A binder for this stress-response A/B barrel domain-containing protein from flowering plants faces a mixed chemical problem. The site combines strand backbone, nonpolar side chains and charged loops, and any polar group that gives up water there needs a suitable new partner.

Target sequence: MEEAKGPVKHVLLAKFKDDVSPEKIKELINGYANLVNLIEPMKAFHWGTDVSIENLHKGFTHIFESTFESKEAVAEYIAHPVHVEFANLVDV

Starting minibinder, 91 residues: GTIIDINPDGNTATATIIEDGKKTTYPIRIEDEDDDDSEETMRRYLRAFIYIALLIYDDEEKNGKYDENEIKKKVKKYLSGKKTLIIEKLN

Structure prediction before any mutation:
């Protein structure tokens, strides 16, 4: 039985506008975290607020890491209506 | 809001920057003299891909274009190794 190491990762960095409240951000994170329960090929989800690498972050405050069984699963995830709705809330 | 979306696949990745409905995709490849598929190596590549994406975003914001040679220099120092970086623009 092979260890499920998440052979394909998908990473998303988000930069919220200044007028987005901490409460709204929590709602978005909870919605994103719930995608593990709604999207079967999505096997793991992790998020954090330390997005700086070599002290470079450019206002990005959140990183989201998701793990999938295959590249095909990632494509399915990106097209999933739940993901599209979440991305619209973050991006637009 | 602004999103940077990274889709790694081994030693390659696609970084997509989405801002105000504009979407730009940057294919990235890291080559290592002693490349392997270990979990540790893949995790290091992921961190590098994130750093490269942030550097591209920063350069594009400041200059309207990124400088691949400067990015290579910064990434090489971060990776502390024999890594070779290739960045392609798809436009």
């Amino acid at each position: 039985m092979e260890e499920a190491k998440g052979p394909v990762k998908h990473v998303l960095l988000a930069k919220f506008k200044d007028d987005v409240s901490p409460e709204k951000i929590k709602e978005l994170i909870n919605g994103y975290a719930n995608l593990v329960n709604l999207i079967e090929p999505m096997k793991a989800f992790h998020w954090g607020t330390d997005v700086s690498i070599e002290n470079l972050h450019k206002g990005f405050t959140h990183i989201f890491e998701s793990t999938f069984e295959s590249k095909e699963a990632v494509a399915e995830y990106i097209a999933h209506p739940v993901h599209v709705e979440f991305a619209n809330l973050v991006d637009v | 809001g602004t999103i940077i979306d990274i889709n790694p696949d081994g030693n390659t990745a696609t970084a997509t920057i989405i801002e105000d409905g504009k979407k730009t995709t940057y294919p990235i490849r890291i080559e290592d003299e002693d490349d392997d598929d270990s979990e540790e190596t893949m995790r290091r590549y992921l961190r590098a891909f994130i750093y490269i994406a942030l550097l591209i975003y920063d350069d594009e914001e400041k200059n309207g274009k990124y400088d691949e040679n400067e990015i290579k220099k910064k990434v090489k120092k971060y990776l502390s190794g024999k890594k070779t970086l290739i960045i392609e623009k798809l436009n």

All structures and binding outcomes here are computed, not measured. Each round is compared with the working design, the best variant so far.

## Round 1: Ile4→Arg

Ile4, in the binder's first strand, makes a backbone hydrogen bond with target Leu13 and rests against Leu13 and Phe60. Is Ile4→Arg predicted to mature affinity?

Result: No, it erodes predicted affinity. Arg4 finds no lasting contact, and the binder shifts, losing contacts with target His10, Val11 and Val90. A charged side chain probably suits this nonpolar patch poorly.

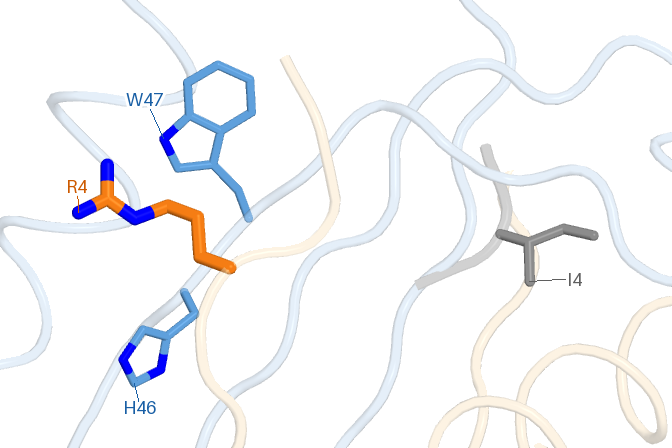
Ile4→Arg near target His46 and Trp47, with the old binder overlaid on the new pose (old side chain gray, new orange, target residues blue). Each close-up shows one of several predicted models, with close polar atoms joined by dashes; the discussion ignores those that don't recur across predictions.

## Round 2: Glu61→Leu

Glu61, in the binder's first helix, forms a salt bridge with target Lys58. Would the Glu61→Leu variant be expected to bind better or worse than the working design?

Result: Far worse, by prediction. The binder can no longer be placed reliably. Leucine cannot pair with lysine's charge, which may explain the loss.

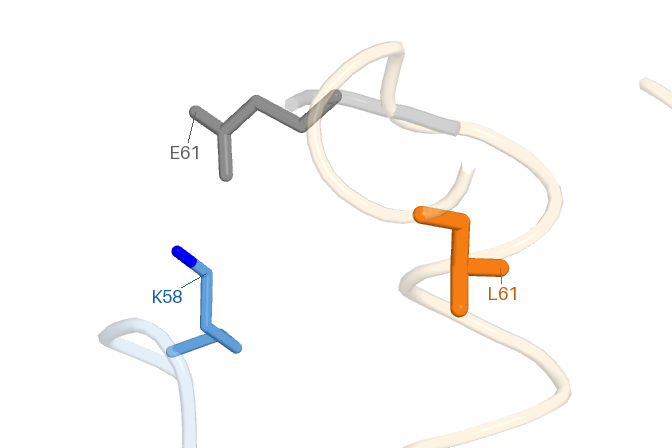
Glu61→Leu beside target Lys58, overlaid on the earlier pose.

## Round 3: Pro8→Ala

Pro8, in the binder's first strand, lies against target Lys9. Does Pro8→Ala help or hurt predicted binding?

Result: It helps, and this variant becomes the working design. Ala8 forms a backbone hydrogen bond with target Lys9, and binder Asp9 gains contact with target Val8. Alanine has the backbone NH that proline lacks, which likely lets the strand pairing extend.

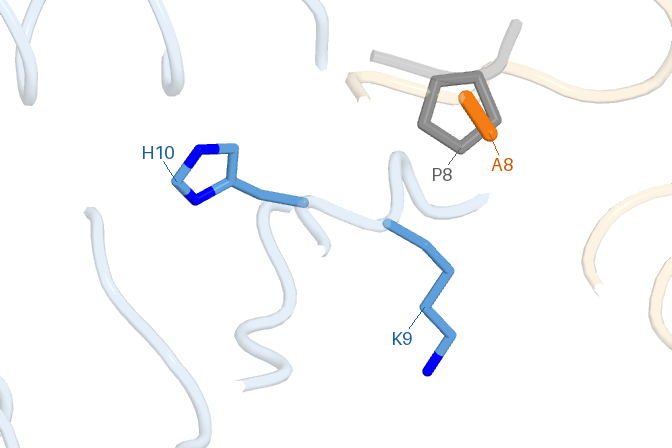
Pro8→Ala with target Lys9 and His10.

## Round 4: Tyr57→Trp

Tyr57, in the binder's first helix, hydrogen-bonds to target Lys15 and touches Lys58 and Phe60. Would Tyr57→Trp count as affinity-maturing in the model?

Result: No, predicted affinity falls sharply. Trp57 holds no consistent contact, the pose moves, and binder Thr2 stops packing against target Lys15. The larger ring may not fit the space that tyrosine fills.

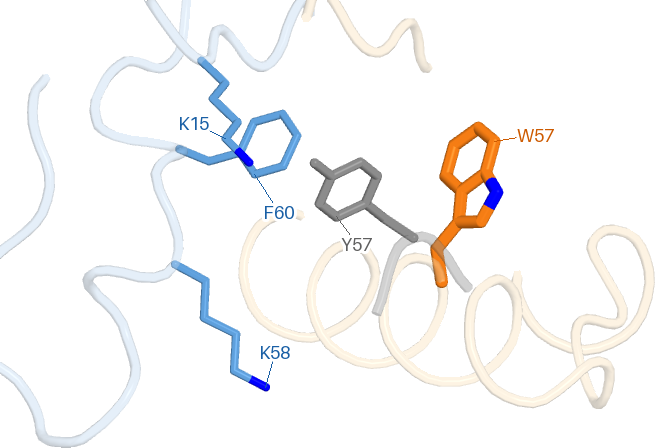
Tyr57→Trp with target Lys15, Lys58 and Phe60.

## Round 5: Ala8→Glu and Tyr51→Asn

Binder Ala8 pairs with the backbone of target Lys9, while Tyr51, in the binder's first helix, covers target Ile53, Glu54 and Leu56. With Ala8→Glu and Tyr51→Asn together, is modelled binding better or worse?

Result: Much worse, with no dependable pose. Losing the aromatic cover is a plausible cause, but this round cannot separate the two mutations.

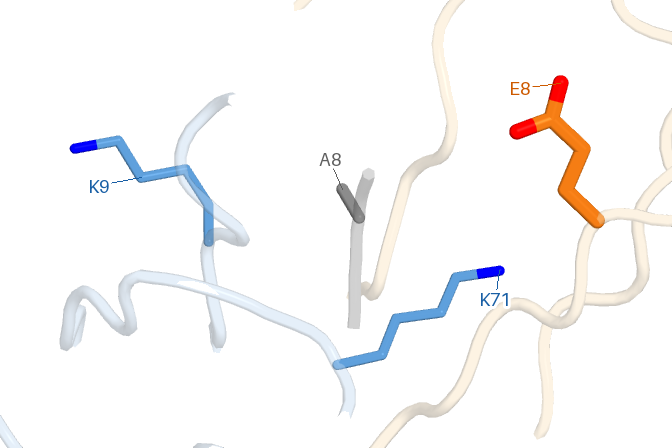
Ala8→Glu near target Lys9 and Lys71, overlaid on the earlier pose.

## Round 6: Asp9→Tyr

Asp9, in the binder's first strand, touches target Val8 and Lys71. Is Asp9→Tyr expected to help or hurt?

Result: Neither, so Asp9 stays. Tyrosine meets the same two residues, and binder Ile6 gains packing against target Val11. The position appears to tolerate quite different side chains.

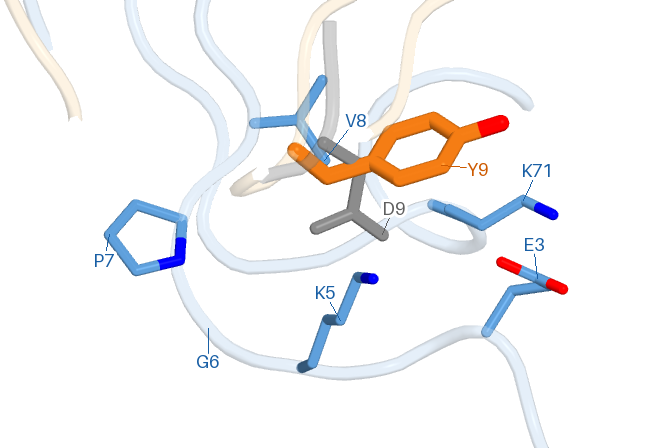
Asp9→Tyr with target Pro7, Val8, Lys71 and nearby residues.

## Round 7: Glu61→Asp and Tyr78→Glu

In the working design, Glu61 only grazes target Lys58, and Tyr78, in the binder's second helix, hydrogen-bonds to target Glu54. Do Glu61→Asp and Tyr78→Glu together mature predicted affinity?

Result: No, they erode it severely, and the model settles on no clear complex. The shorter aspartate may not reach target Lys58, or the new glutamate may repel target Glu54. Neither effect is isolated.

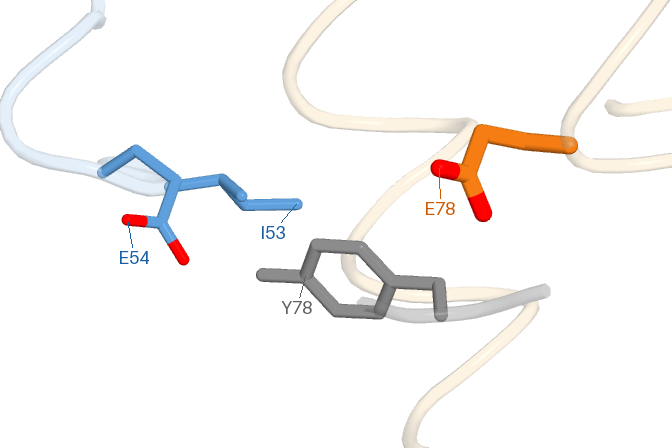
Tyr78→Glu near target Ile53 and Glu54, overlaid on the earlier pose.

## Round 8: Ile6→Glu

Ile6, in the binder's first strand, shares a backbone hydrogen bond with target Val11. Is the Ile6→Glu variant predicted to bind better or worse?

Result: Far worse than the working design, and its placement is uncertain. Glutamate could make the same backbone bond, so the likely trouble is a charge beside the target's nonpolar valine.

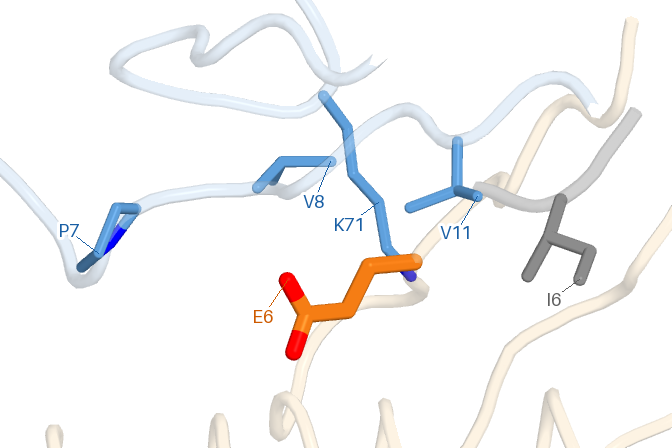
Ile6→Glu near target Pro7, Val8, Val11 and Lys71, overlaid on the earlier pose.

## Round 9: Ala8→Tyr

Binder Ala8 meets target Lys9 through a backbone hydrogen bond. Does Ala8→Tyr help or hurt computed binding?

Result: Neither, and the working design is unchanged. Tyr8 keeps the bond and adds packing against target Lys9, while binder Leu54 reaches target His57. However, binder Ile4, Leu46 and Ile50 lose packing against target Leu13, Lys9 and Val11, respectively. The gains and losses may cancel.

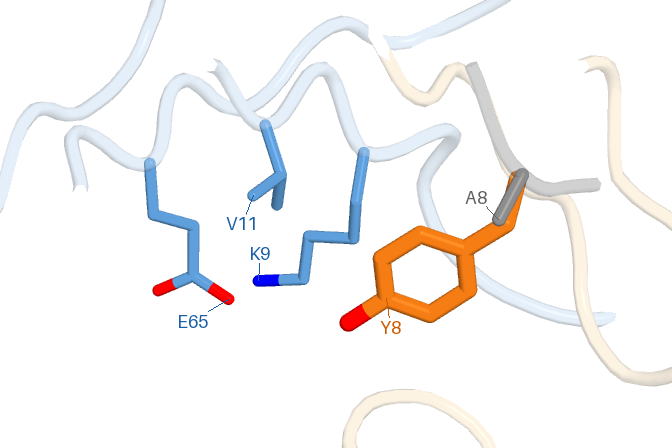
Ala8→Tyr with target Lys9, Val11 and Glu65.

## Round 10: Tyr51→Phe

Binder Tyr51 lies across the target loop residues Ile53, Glu54 and Leu56. Would Tyr51→Phe be expected to mature affinity?

Result: No, predicted affinity stays flat, and tyrosine is retained. Phenylalanine covers the same residues, suggesting that the hydroxyl contributes little.

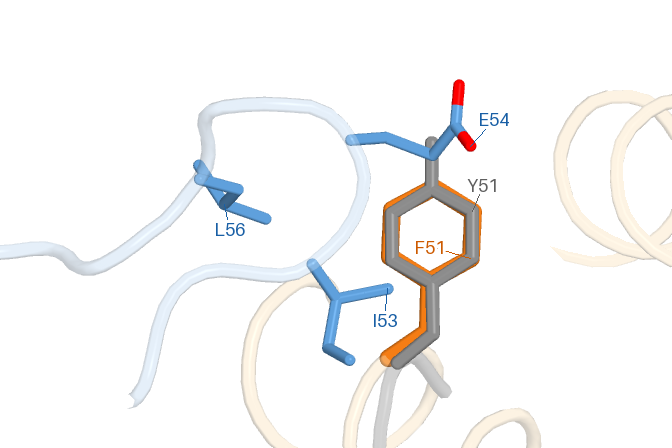
Tyr51→Phe with target Ile53, Glu54 and Leu56.

## Round 11: Tyr51→Asn

Here the binder's ring over target Ile53, Glu54 and Leu56 is exchanged for an amide. With Tyr51→Asn alone, is predicted binding better or worse?

Result: Much worse, and no trustworthy pose emerges. A small polar group probably cannot replace the ring's broad nonpolar face. This mutation is enough to account for round 5, leaving the effect of Ala8→Glu unknown.

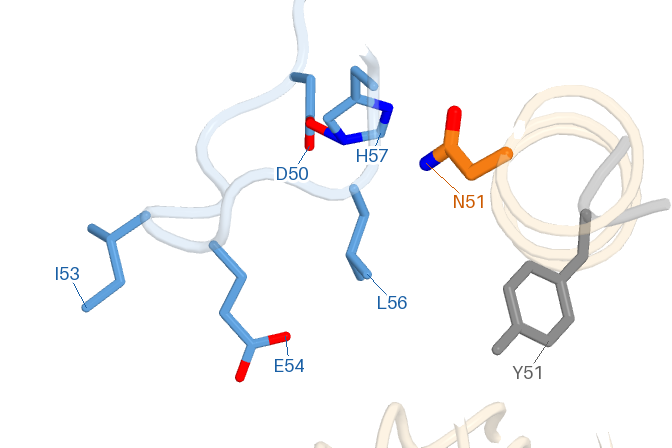
Tyr51→Asn with target Asp50, Ile53, Glu54, Leu56 and His57.

## Round 12: Thr2→Ile and Ala8→Val

Thr2, in the binder's first strand, pairs with the backbone of target Lys15 and touches Lys15 and Phe60. Binder Ala8 pairs with target Lys9. Do Thr2→Ile and Ala8→Val together help or hurt?

Result: They help predicted binding, and both enter the working design. Each position keeps its contacts, although binder Leu46 loses touch with target Lys9, so the contacts offer no clear explanation. Isoleucine may better suit target Phe60, and valine favors strand geometry, but neither mutation can be credited alone.

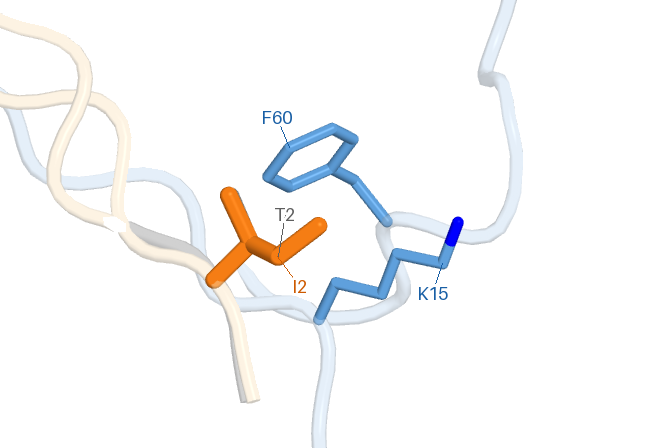
Thr2→Ile with target Lys15 and Phe60.

## Round 13: Gly1→Asp

Gly1, at the binder's N-terminal tip, makes a backbone hydrogen bond with target Val92. Is Gly1→Asp an affinity-maturing change in the model?

Result: No, predicted affinity drops. Asp1 leaves target Val92, instead touching target Phe16 and hydrogen-bonding to the backbone of Lys17. Glycine's flexibility may permit a pairing worth more than these replacements.

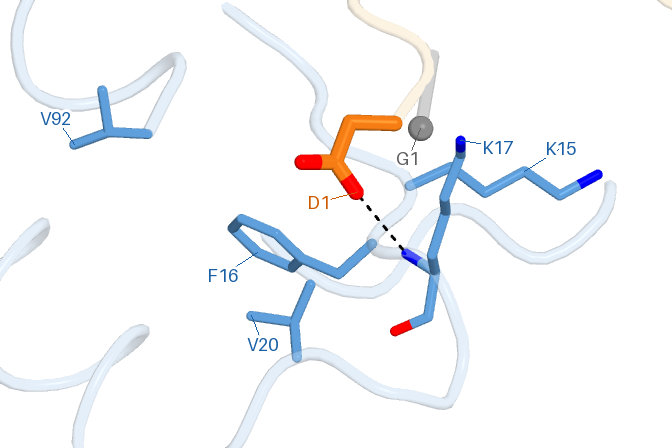
Gly1→Asp with target Lys15, Phe16, Lys17, Val20 and Val92.

## Round 14: Ile3→Trp and Tyr57→Phe

Ile3, in the binder's first strand, contacts target Leu12 and Val92, and binder Tyr57 now simply rests against target Lys58 and Phe60. Would a variant with Ile3→Trp and Tyr57→Phe bind better or worse?

Result: Neither; it is predicted to bind about the same and is not kept. Trp3 reaches target Leu12, Ala14, Phe16 and Leu28 but leaves Val92. Binder Phe57 preserves the ring's contacts, and binder Asp5 gains one with target Leu12. Both mutations may be neutral, or they may offset each other.

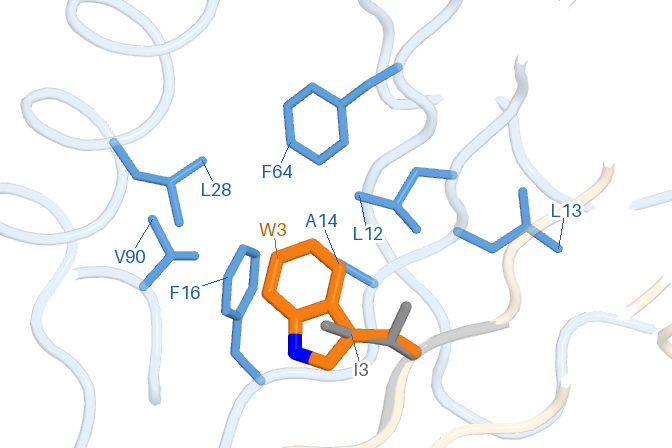
Ile3→Trp with target Leu12, Ala14, Phe16, Leu28 and nearby residues.

## Round 15: Tyr51→Val

Binder Tyr51 still spans target Ile53, Glu54 and Leu56. Does Tyr51→Val help or hurt modelled binding?

Result: It hurts greatly. Valine touches target Ile53 and Leu56 but misses Glu54. Binder Lys77 gains a salt bridge to that glutamate, while binder Glu61 loses its bridge to target Lys58. Since phenylalanine is tolerated and asparagine is not, the position seems to need a ring's size as well as nonpolar character.

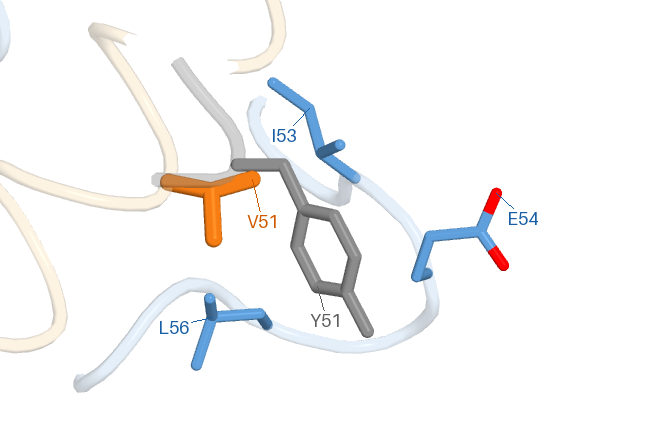
Tyr51→Val with target Ile53, Glu54 and Leu56.

## Round 16: Val8→Ile

Binder Val8 holds the backbone hydrogen bond with target Lys9. Is Val8→Ile predicted to mature affinity?

Result: No, it erodes computed affinity. The bond persists, and the contacts do not explain the decline. Size alone is an unlikely reason, given that tyrosine is tolerated in round 9.

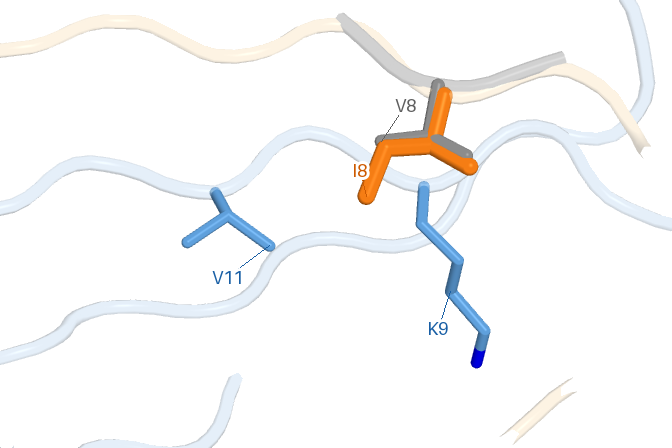
Binder Val8→Ile with target Lys9 and Val11.

## Round 17: Asn7→Trp

Asn7, in the binder's first strand, only brushes target Lys9, His10 and Val74. Would the Asn7→Trp variant be expected to bind better or worse?

Result: Better, by prediction, and it becomes the working design. Trp7 nestles against target Val8, His10, Phe68, Val74, Tyr77 and Ile78. Its indole probably fills a largely nonpolar hollow between the target's strands and helix that asparagine leaves open.

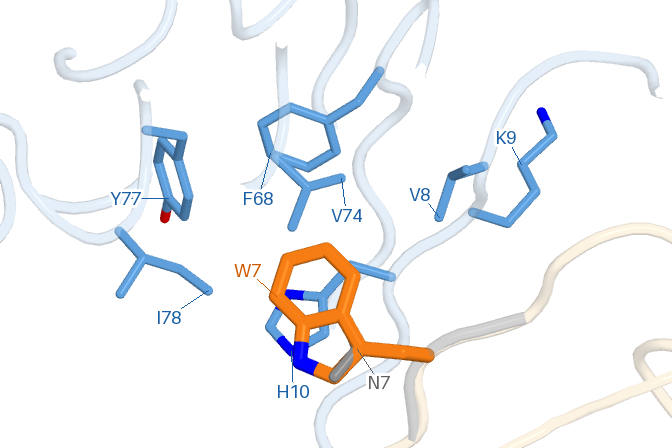
Asn7→Trp with target Val8, Lys9, His10, Phe68, Val74, Tyr77 and Ile78.

## What the predictions favor

The best design overall carries Thr2→Ile, Asn7→Trp and Pro8→Val, the last by way of alanine. It ranks far above the start, and its interface is modelled with confidence.

Final sequence: GIIIDIWVDGNTATATIIEDGKKTTYPIRIEDEDDDDSEETMRRYLRAFIYIALLIYDDEEKNGKYDENEIKKKVKKYLSGKKTLIIEKLN

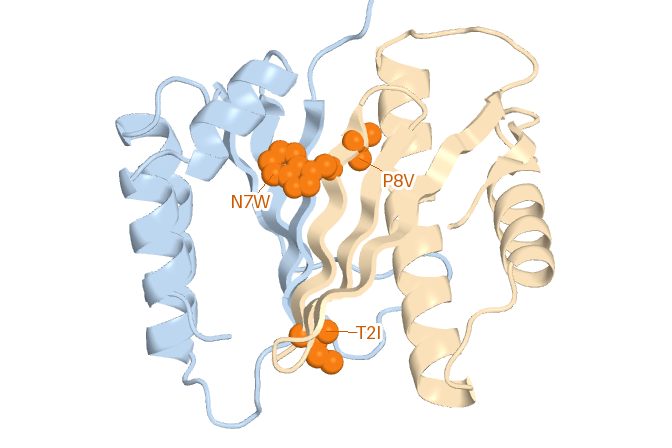
The final complex, with the target pale blue, the binder pale orange and side chains that differ from the start as orange spheres.

The predictions favor a binder strand whose positions 2, 4, 6 and 8 pair with the backbone of target Lys15, Leu13, Val11 and Lys9. The best version has isoleucine at 2, 4 and 6, glycine at 1, and tryptophan at 7 reaching toward the target's helix. Position 8 appears to need a backbone NH, with alanine favored over proline and valine over isoleucine. Larger rings at 3 and 9 bring no evident gain in the variants tried.

On the binder's helices, the predictions favor tyrosine or phenylalanine at 51, over target Ile53, Glu54 and Leu56, and a ring no larger than tyrosine's at 57. In the best design, binder Leu46, Ile50, Leu54 and Leu55 cover the neighboring nonpolar surface, Tyr78 rests against target Ile53 and Glu54, and binder Asp58 and Glu61 pair with target Lys58.

The changes to avoid in the binder, by these predictions, are charge at 4 or 6, aspartate at 1, proline at 8, a small side chain at 51, tryptophan at 57, leucine at 61, and the combination of aspartate at 61 with glutamate at 78.